Biochemist: Which surface does this minibinder cover? Its target is the chromosome partitioning protein ParA from the Vibrio harveyi group.

The target sequence is: MSKSVKINFTEMEYKTQIDNKKKSGYSTLSAYMRAILNRTMVVKPVVLEASKNFFHKTSGIFKDISSIASHLENGKQLDRQEVELVFQAFEVLKREFQETRLLLINCFTEDTAYEIAKEHISIEKLEKLIQEKKRTNYDI

The starting binder is: MDSKEYIEMLEEIRKKLESIFDLVTIDDEDDEERLSEEVKSLKGDMNFWIFVLMIVDDDDDGDDDR

Structural biologist: Its two helices cover a long, mostly hydrophobic helical surface that includes target Phe55, Phe62, Phe87, Phe90 and Phe97. Every structure and binding outcome here is computed, not measured. Each step makes replacements in the best design so far, the template.

Biochemist: Binder Phe48, in the second helix, rests on target Leu104. Does F48W gain or lose affinity?

Structural biologist: Neither, by prediction. Tryptophan keeps that contact and reaches target Arg101, Ile116 and His120, but the binder shifts and its Arg34 loses a salt bridge to target Glu91. These effects may cancel.

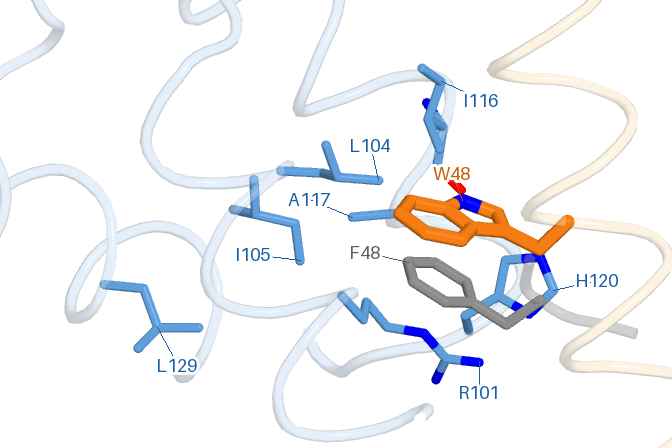
F48W near target Arg101, Leu104, Ile116 and His120, with the old side chain gray, the new one orange and target residues blue. In every panel, a dashed line is a polar contact in that particular model; a bond that most other predictions lack is treated as absent in the text.

Biochemist: Binder loop residue Asp60 has no steady partner. Would D60F bind more weakly or more strongly?

Structural biologist: The two are predicted to be roughly equal. Phenylalanine finds no lasting contact either, so it probably buries little surface.

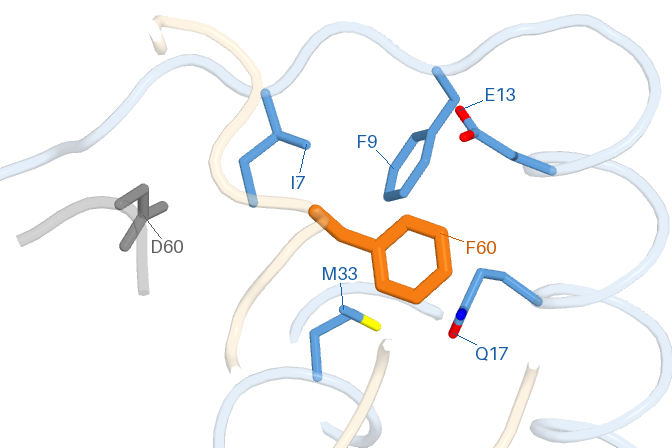
D60F near target Phe9, Glu13 and Met33, with the old binder laid onto the new pose.

Biochemist: How does L17F/L35A/K40R change binding? In the binder's first helix, Leu17 touches target Ile65 and Phe90. In its second, Leu35 touches target Phe87 and Phe90, while Lys40 has no regular partner.

Structural biologist: It erodes predicted binding. Phe17 adds target Leu93, Ala35 loses target Phe90, and Arg40 stays free. The binder moves, losing contacts with target Ala69, Glu73 and Gln77. Crowding at 17 or a cavity at 35 could be responsible.

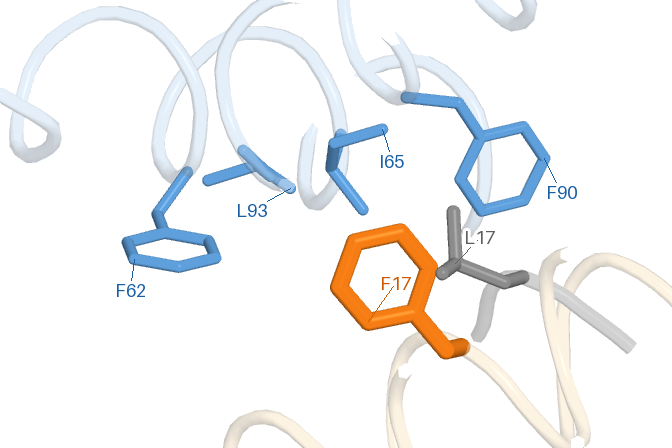
L17F among target Phe62, Ile65, Phe90 and Leu93.

Biochemist: Does I13V/E38Y/D59N make a better or worse binder? Its Ile13 contacts target Phe62, its Glu38 grazes target Phe90 and Lys94, and its loop residue Asp59 is unengaged.

Structural biologist: It stays comparable in the predictions. Val13 keeps its partner and Asn59 finds none. Tyr38 lies against target Phe87, Phe90, Glu91 and Lys94, and binder Phe51 reaches target Ile130. However, the shifted pose loses the bridge to target Glu91, perhaps offsetting the added packing.

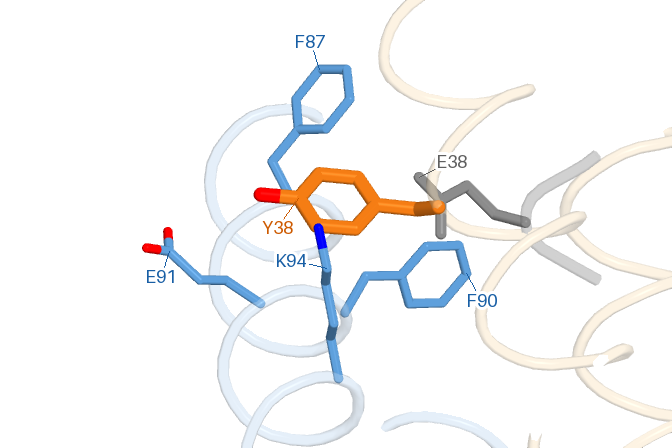
E38Y beside target Phe87, Phe90, Glu91 and Lys94.

Biochemist: Does V24A/R34K/D61E lose or gain affinity? Binder loop residue Val24 touches target Leu78, binder Arg34 meets target Phe87 and Glu91, and binder Asp61 has no stable contact.

Structural biologist: Neither gain nor loss is predicted. Ala24 switches to target Leu72, Lys34 keeps target Phe87 without the salt bridge, and Glu61's backbone hydrogen-bonds to target Arg34. The bridge seems dispensable in this combination.

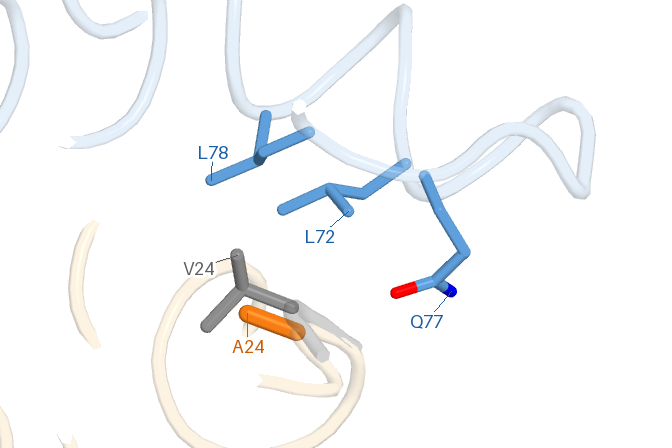
V24A near target Leu72, Gln77 and Leu78.

Biochemist: Binder loop residue Thr25 hydrogen-bonds to target Gln77 through both backbone and side chain. Would T25K be weaker or stronger?

Structural biologist: Probably neither, as modelled. Lysine loses those bonds but leans against the same glutamine, which may compensate.

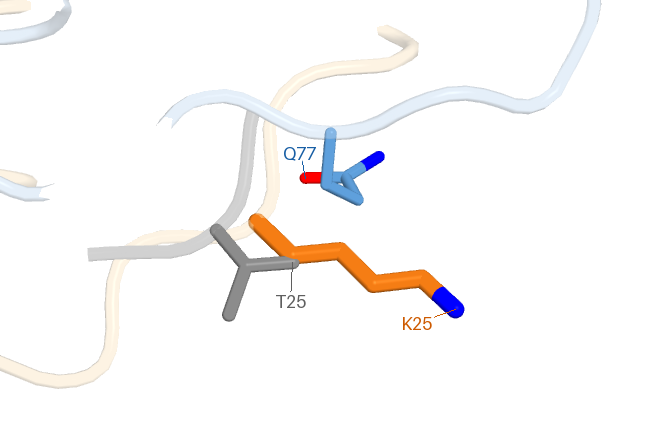
T25K beside target Gln77.

Biochemist: Binder Ile20, in the first helix, nestles against target Ile68, Ala69 and Leu72. What does I20Y do?

Structural biologist: It erodes binding in the prediction. Tyrosine meets target Ile65, Ser66 and Ala69, hydrogen-bonding to the serine. The binder shifts and finds some new packing, but its Lys16, Leu17 and Ser19 lose contacts. The ring is probably too bulky for isoleucine's place.

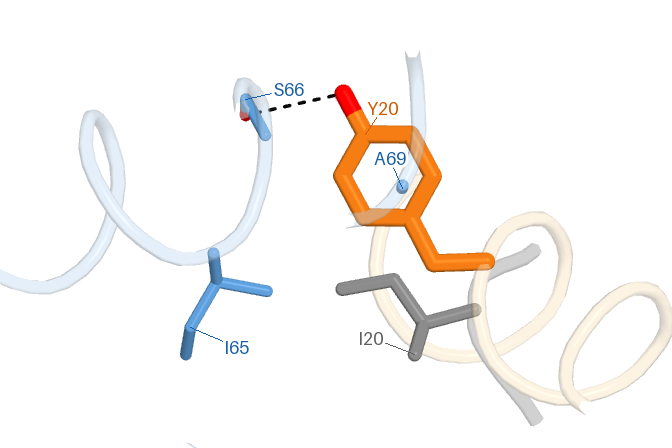
I20Y near target Ile65, Ser66 and Ala69, with the old binder laid onto the new pose.

Biochemist: Is M9N/I26V/V52A better or worse? Binder Met9 touches target Phe55, binder Ile26 skims target Val83, and binder Val52 sits on target Val47.

Structural biologist: A worse binder is predicted. Asn9 still meets target Phe55, Val26 settles on target Val83, and Ala52 turns to target Phe108 as the pose changes. Reduced hydrophobic bulk on both helices is a plausible cause, though no single replacement can be blamed.

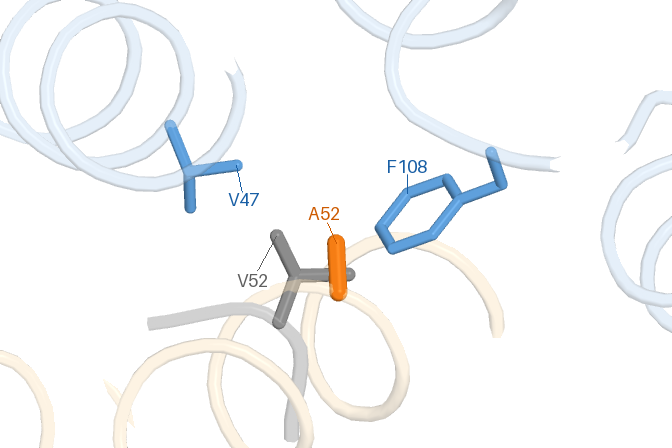
V52A near target Val47 and Phe108.

Biochemist: Back to binder Phe48, on target Leu104. Does F48Y gain or lose affinity?

Structural biologist: Predicted affinity holds steady. Tyrosine only brushes target Leu104 and Ile105. Since tryptophan also makes little difference, the exact packing of this ring seems unimportant.

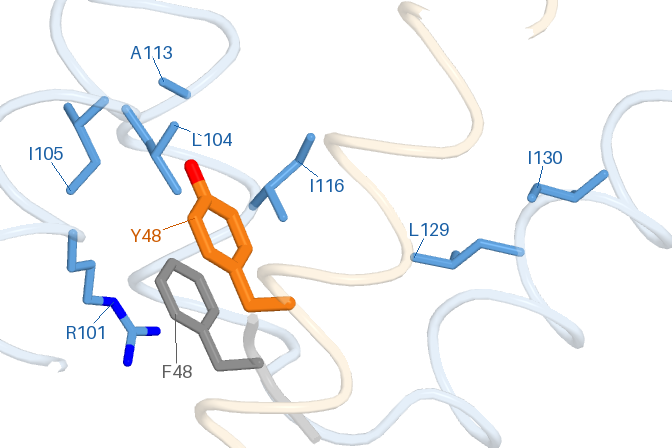
F48Y near target Arg101, Leu104 and Ile105.

Biochemist: Binder Asn47, in the second helix, makes no consistent contact. Would N47A bind more weakly or more strongly?

Structural biologist: About equally, by prediction. Alanine makes no contact either. The pose shifts and binder Phe48 leaves target Leu104, again suggesting that this contact contributes little.

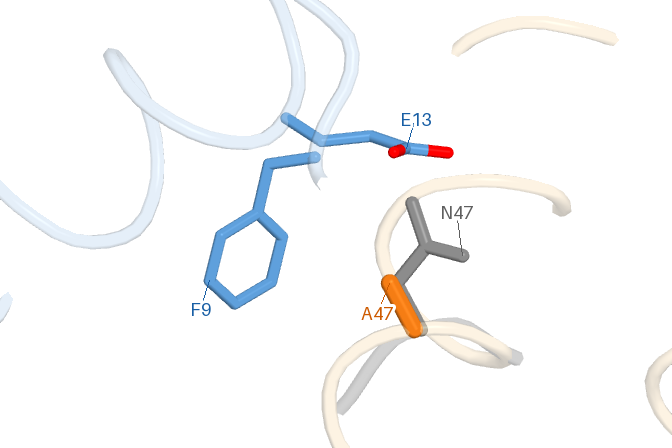
N47A with target Phe9 and Glu13, the old binder laid onto the new pose.

Biochemist: How does L10M/E38W/I55L affect binding? Binder Leu10 touches target Phe55, binder Glu38 grazes target Phe90 and Lys94, and binder Ile55 lacks a steady partner.

Structural biologist: It leaves predicted binding as is. Met10 adds target Phe54 and Phe97, Trp38 rests on target Phe90, and Leu55 reaches target Thr40. The binder moves and loses the bridge to target Glu91, so gains and losses may balance.

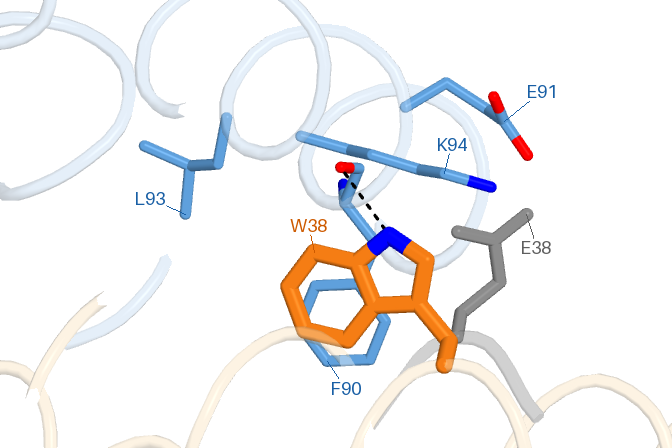
E38W beside target Phe90, Glu91, Leu93 and Lys94.

Biochemist: And E38L alone, replacing that second-helix glutamate at the edge of target Phe90 and Lys94? Better or worse?

Structural biologist: Better, by prediction, and it becomes the template. Leu38 packs against target Phe87 and Glu91. In the adjusted pose, binder Ile20, Ile26 and Phe51 gain target Phe90, Phe87 and Ile130, respectively. Leucine probably adds nonpolar contact while sparing the neighbouring salt bridge. The tyrosine and tryptophan variants both lose that bridge, although their other replacements blur the comparison.

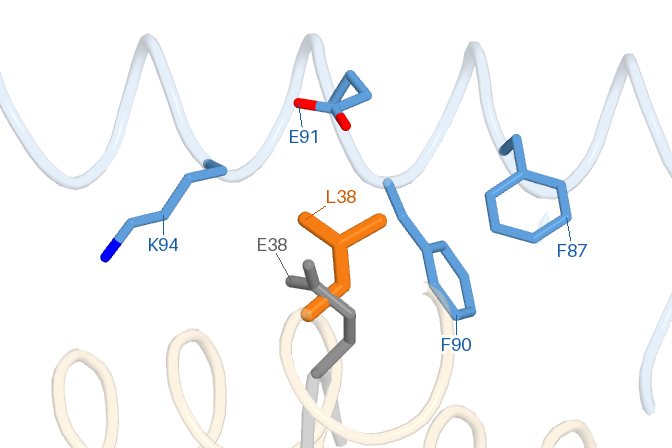
E38L beside target Phe87, Phe90, Glu91 and Lys94.

Biochemist: On this template, binder Val24 touches target Leu78. Does V24R lose or gain affinity?

Structural biologist: It loses predicted affinity. Arginine merely grazes target Leu72, and binder Ile26 leaves target Phe87, although binder Thr25 gains target Gln77. Alanine is tolerated in the earlier combination, so this hydrophobic patch may object to length and charge.

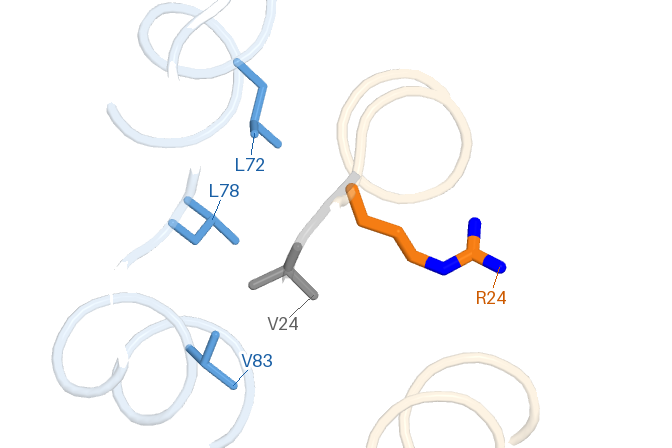
V24R near target Leu72, Leu78 and Val83.

Biochemist: In the template, binder Thr25 now just skims target Val83. Would T25V be weaker or stronger?

Structural biologist: Roughly equal, as computed. Valine brushes target Gln77, and binder Phe51 loses target Ile130. As with lysine, the threonine hydroxyl appears unnecessary.

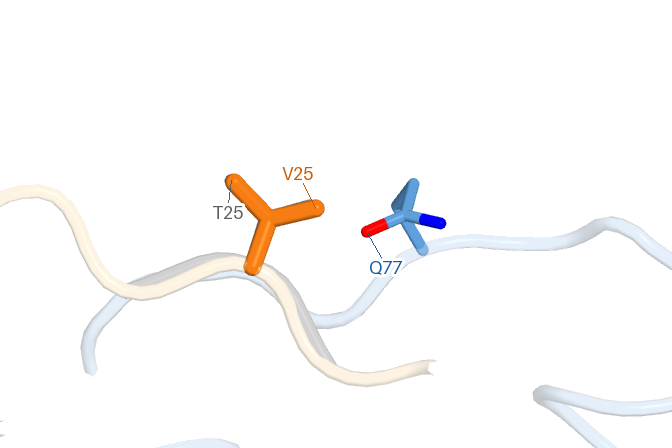
T25V beside target Gln77, with the old binder laid onto the new pose.

Biochemist: Binder Asp60 still has no lasting partner. How does D60Y change binding?

Structural biologist: Modelled binding stays as it is. Tyrosine lies against target Arg34 and hydrogen-bonds to it. The contacts don't explain why this brings no benefit.

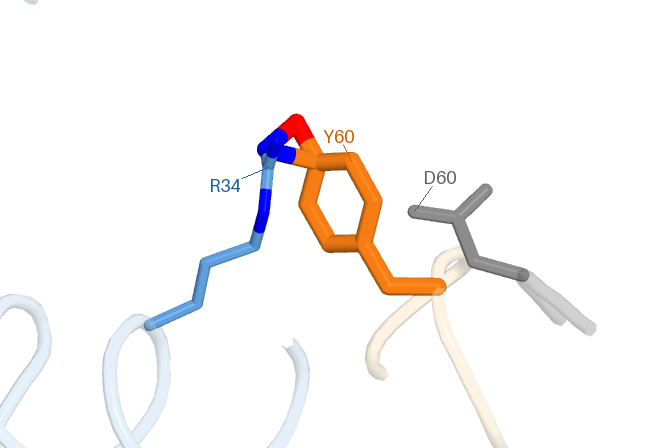
D60Y beside target Arg34.

Biochemist: Does K16R/L17F/F51L give a better or worse binder? Its Lys16 touches target Ala69, its Leu17 target Ile65 and Phe90, and its Phe51 target Leu126 and Ile130.

Structural biologist: Worse, according to the prediction. Arg16 adds hydrogen bonds to target Ser66 and Ser70 and a salt bridge to target Glu73. Phe17 adds target Leu93, while Leu51 keeps only target Ile130. Both steps containing L17F fare worse, which suggests crowding, but neither isolates it.

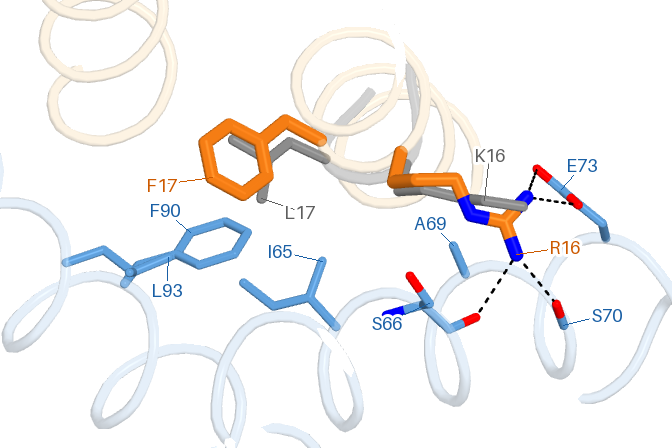
K16R/L17F near target Ile65, Ser66, Ser70, Glu73, Phe90 and Leu93.

Biochemist: Does K16D/M46I/I55L gain or lose affinity? Binder Lys16, Met46 and Ile55 touch target Ala69, Phe97 and Ile130, respectively.

Structural biologist: It gains predicted affinity and becomes the template. Asp16 meets target Ser66 and Ala69, Ile46 keeps target Phe97, and Leu55 lies against target Thr40, Val42 and Phe108. Binder Val56 adds target Leu48 and a backbone hydrogen bond to target Lys44, while binder Phe48, Phe51 and Leu53 lose contacts.

Better seating of the second helix's end may outweigh the repulsion between binder Asp16 and target Glu73. Still, I55L also appears in an earlier neutral combination, so the credit belongs to the set.

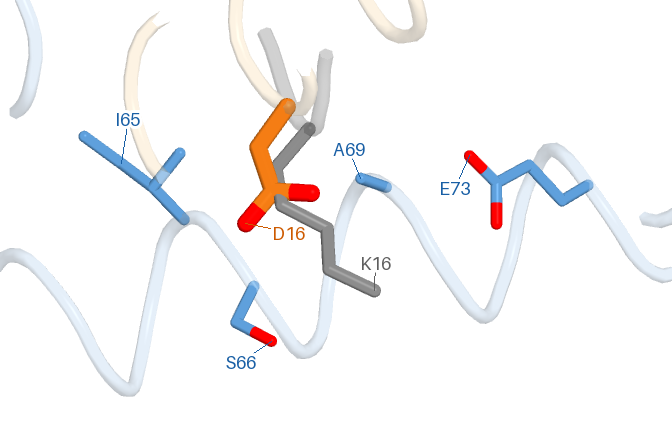
K16D near target Ile65, Ser66, Ala69 and Glu73.

Biochemist: Which design is best overall?

Structural biologist: The one carrying K16D/E38L/M46I/I55L, which is predicted to bind far better than the starting design.

Its sequence is: MDSKEYIEMLEEIRKDLESIFDLVTIDDEDDEERLSELVKSLKGDINFWIFVLMLVDDDDDGDDDR

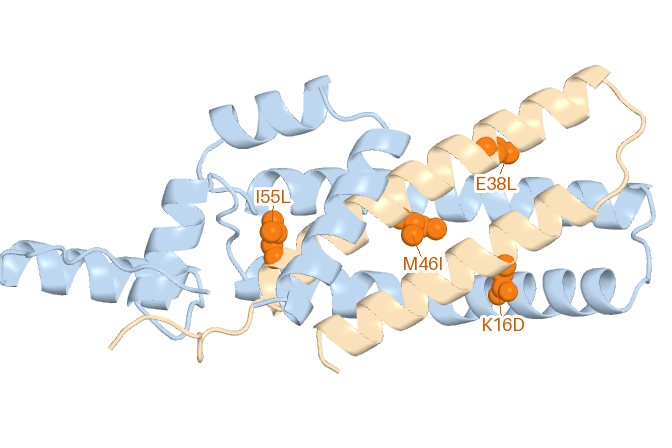
The whole final complex, with the target pale blue, the binder pale orange and side chains that differ from the start as orange spheres.

Biochemist: So what does this target want from a binder?

Structural biologist: The predictions favor a continuous hydrophobic face with closely fitting side chains. On the binder's first helix, Tyr6, Met9 and Leu10 cover target Phe55, while aliphatic Leu17 and Ile20 meet target Ile65 and Phe90. On its second, Leu35, Leu38, Val39, Leu42 and Ile46 follow the target's Phe87, Phe90 and Phe97. The large ring of binder Trp49 reaches target Phe54 and Leu104 and hydrogen-bonds to target Ser51. Binder Val52, Leu55 and Val56 cover the patch around target Val47 and Phe108.

At the edges, binder Asp31, Arg34 and Asp45 pair with opposite charges on target Arg80, Glu91 and Arg101. Several of these binder positions, including 42, 45 and 49, are never varied, so their roles rest on modelled contacts alone.

The predictions disfavor tyrosine at binder position 20 and arginine at 24. Less certainly, they disfavor phenylalanine at 17 and combinations that strip hydrophobic bulk from 9, 35 or 52. Binder positions 25, 47, 48 and 60 tolerate the replacements tried without benefit. Extra contacts alone are a poor guide, and what the predictions seem to favor is packing that keeps both helices well seated.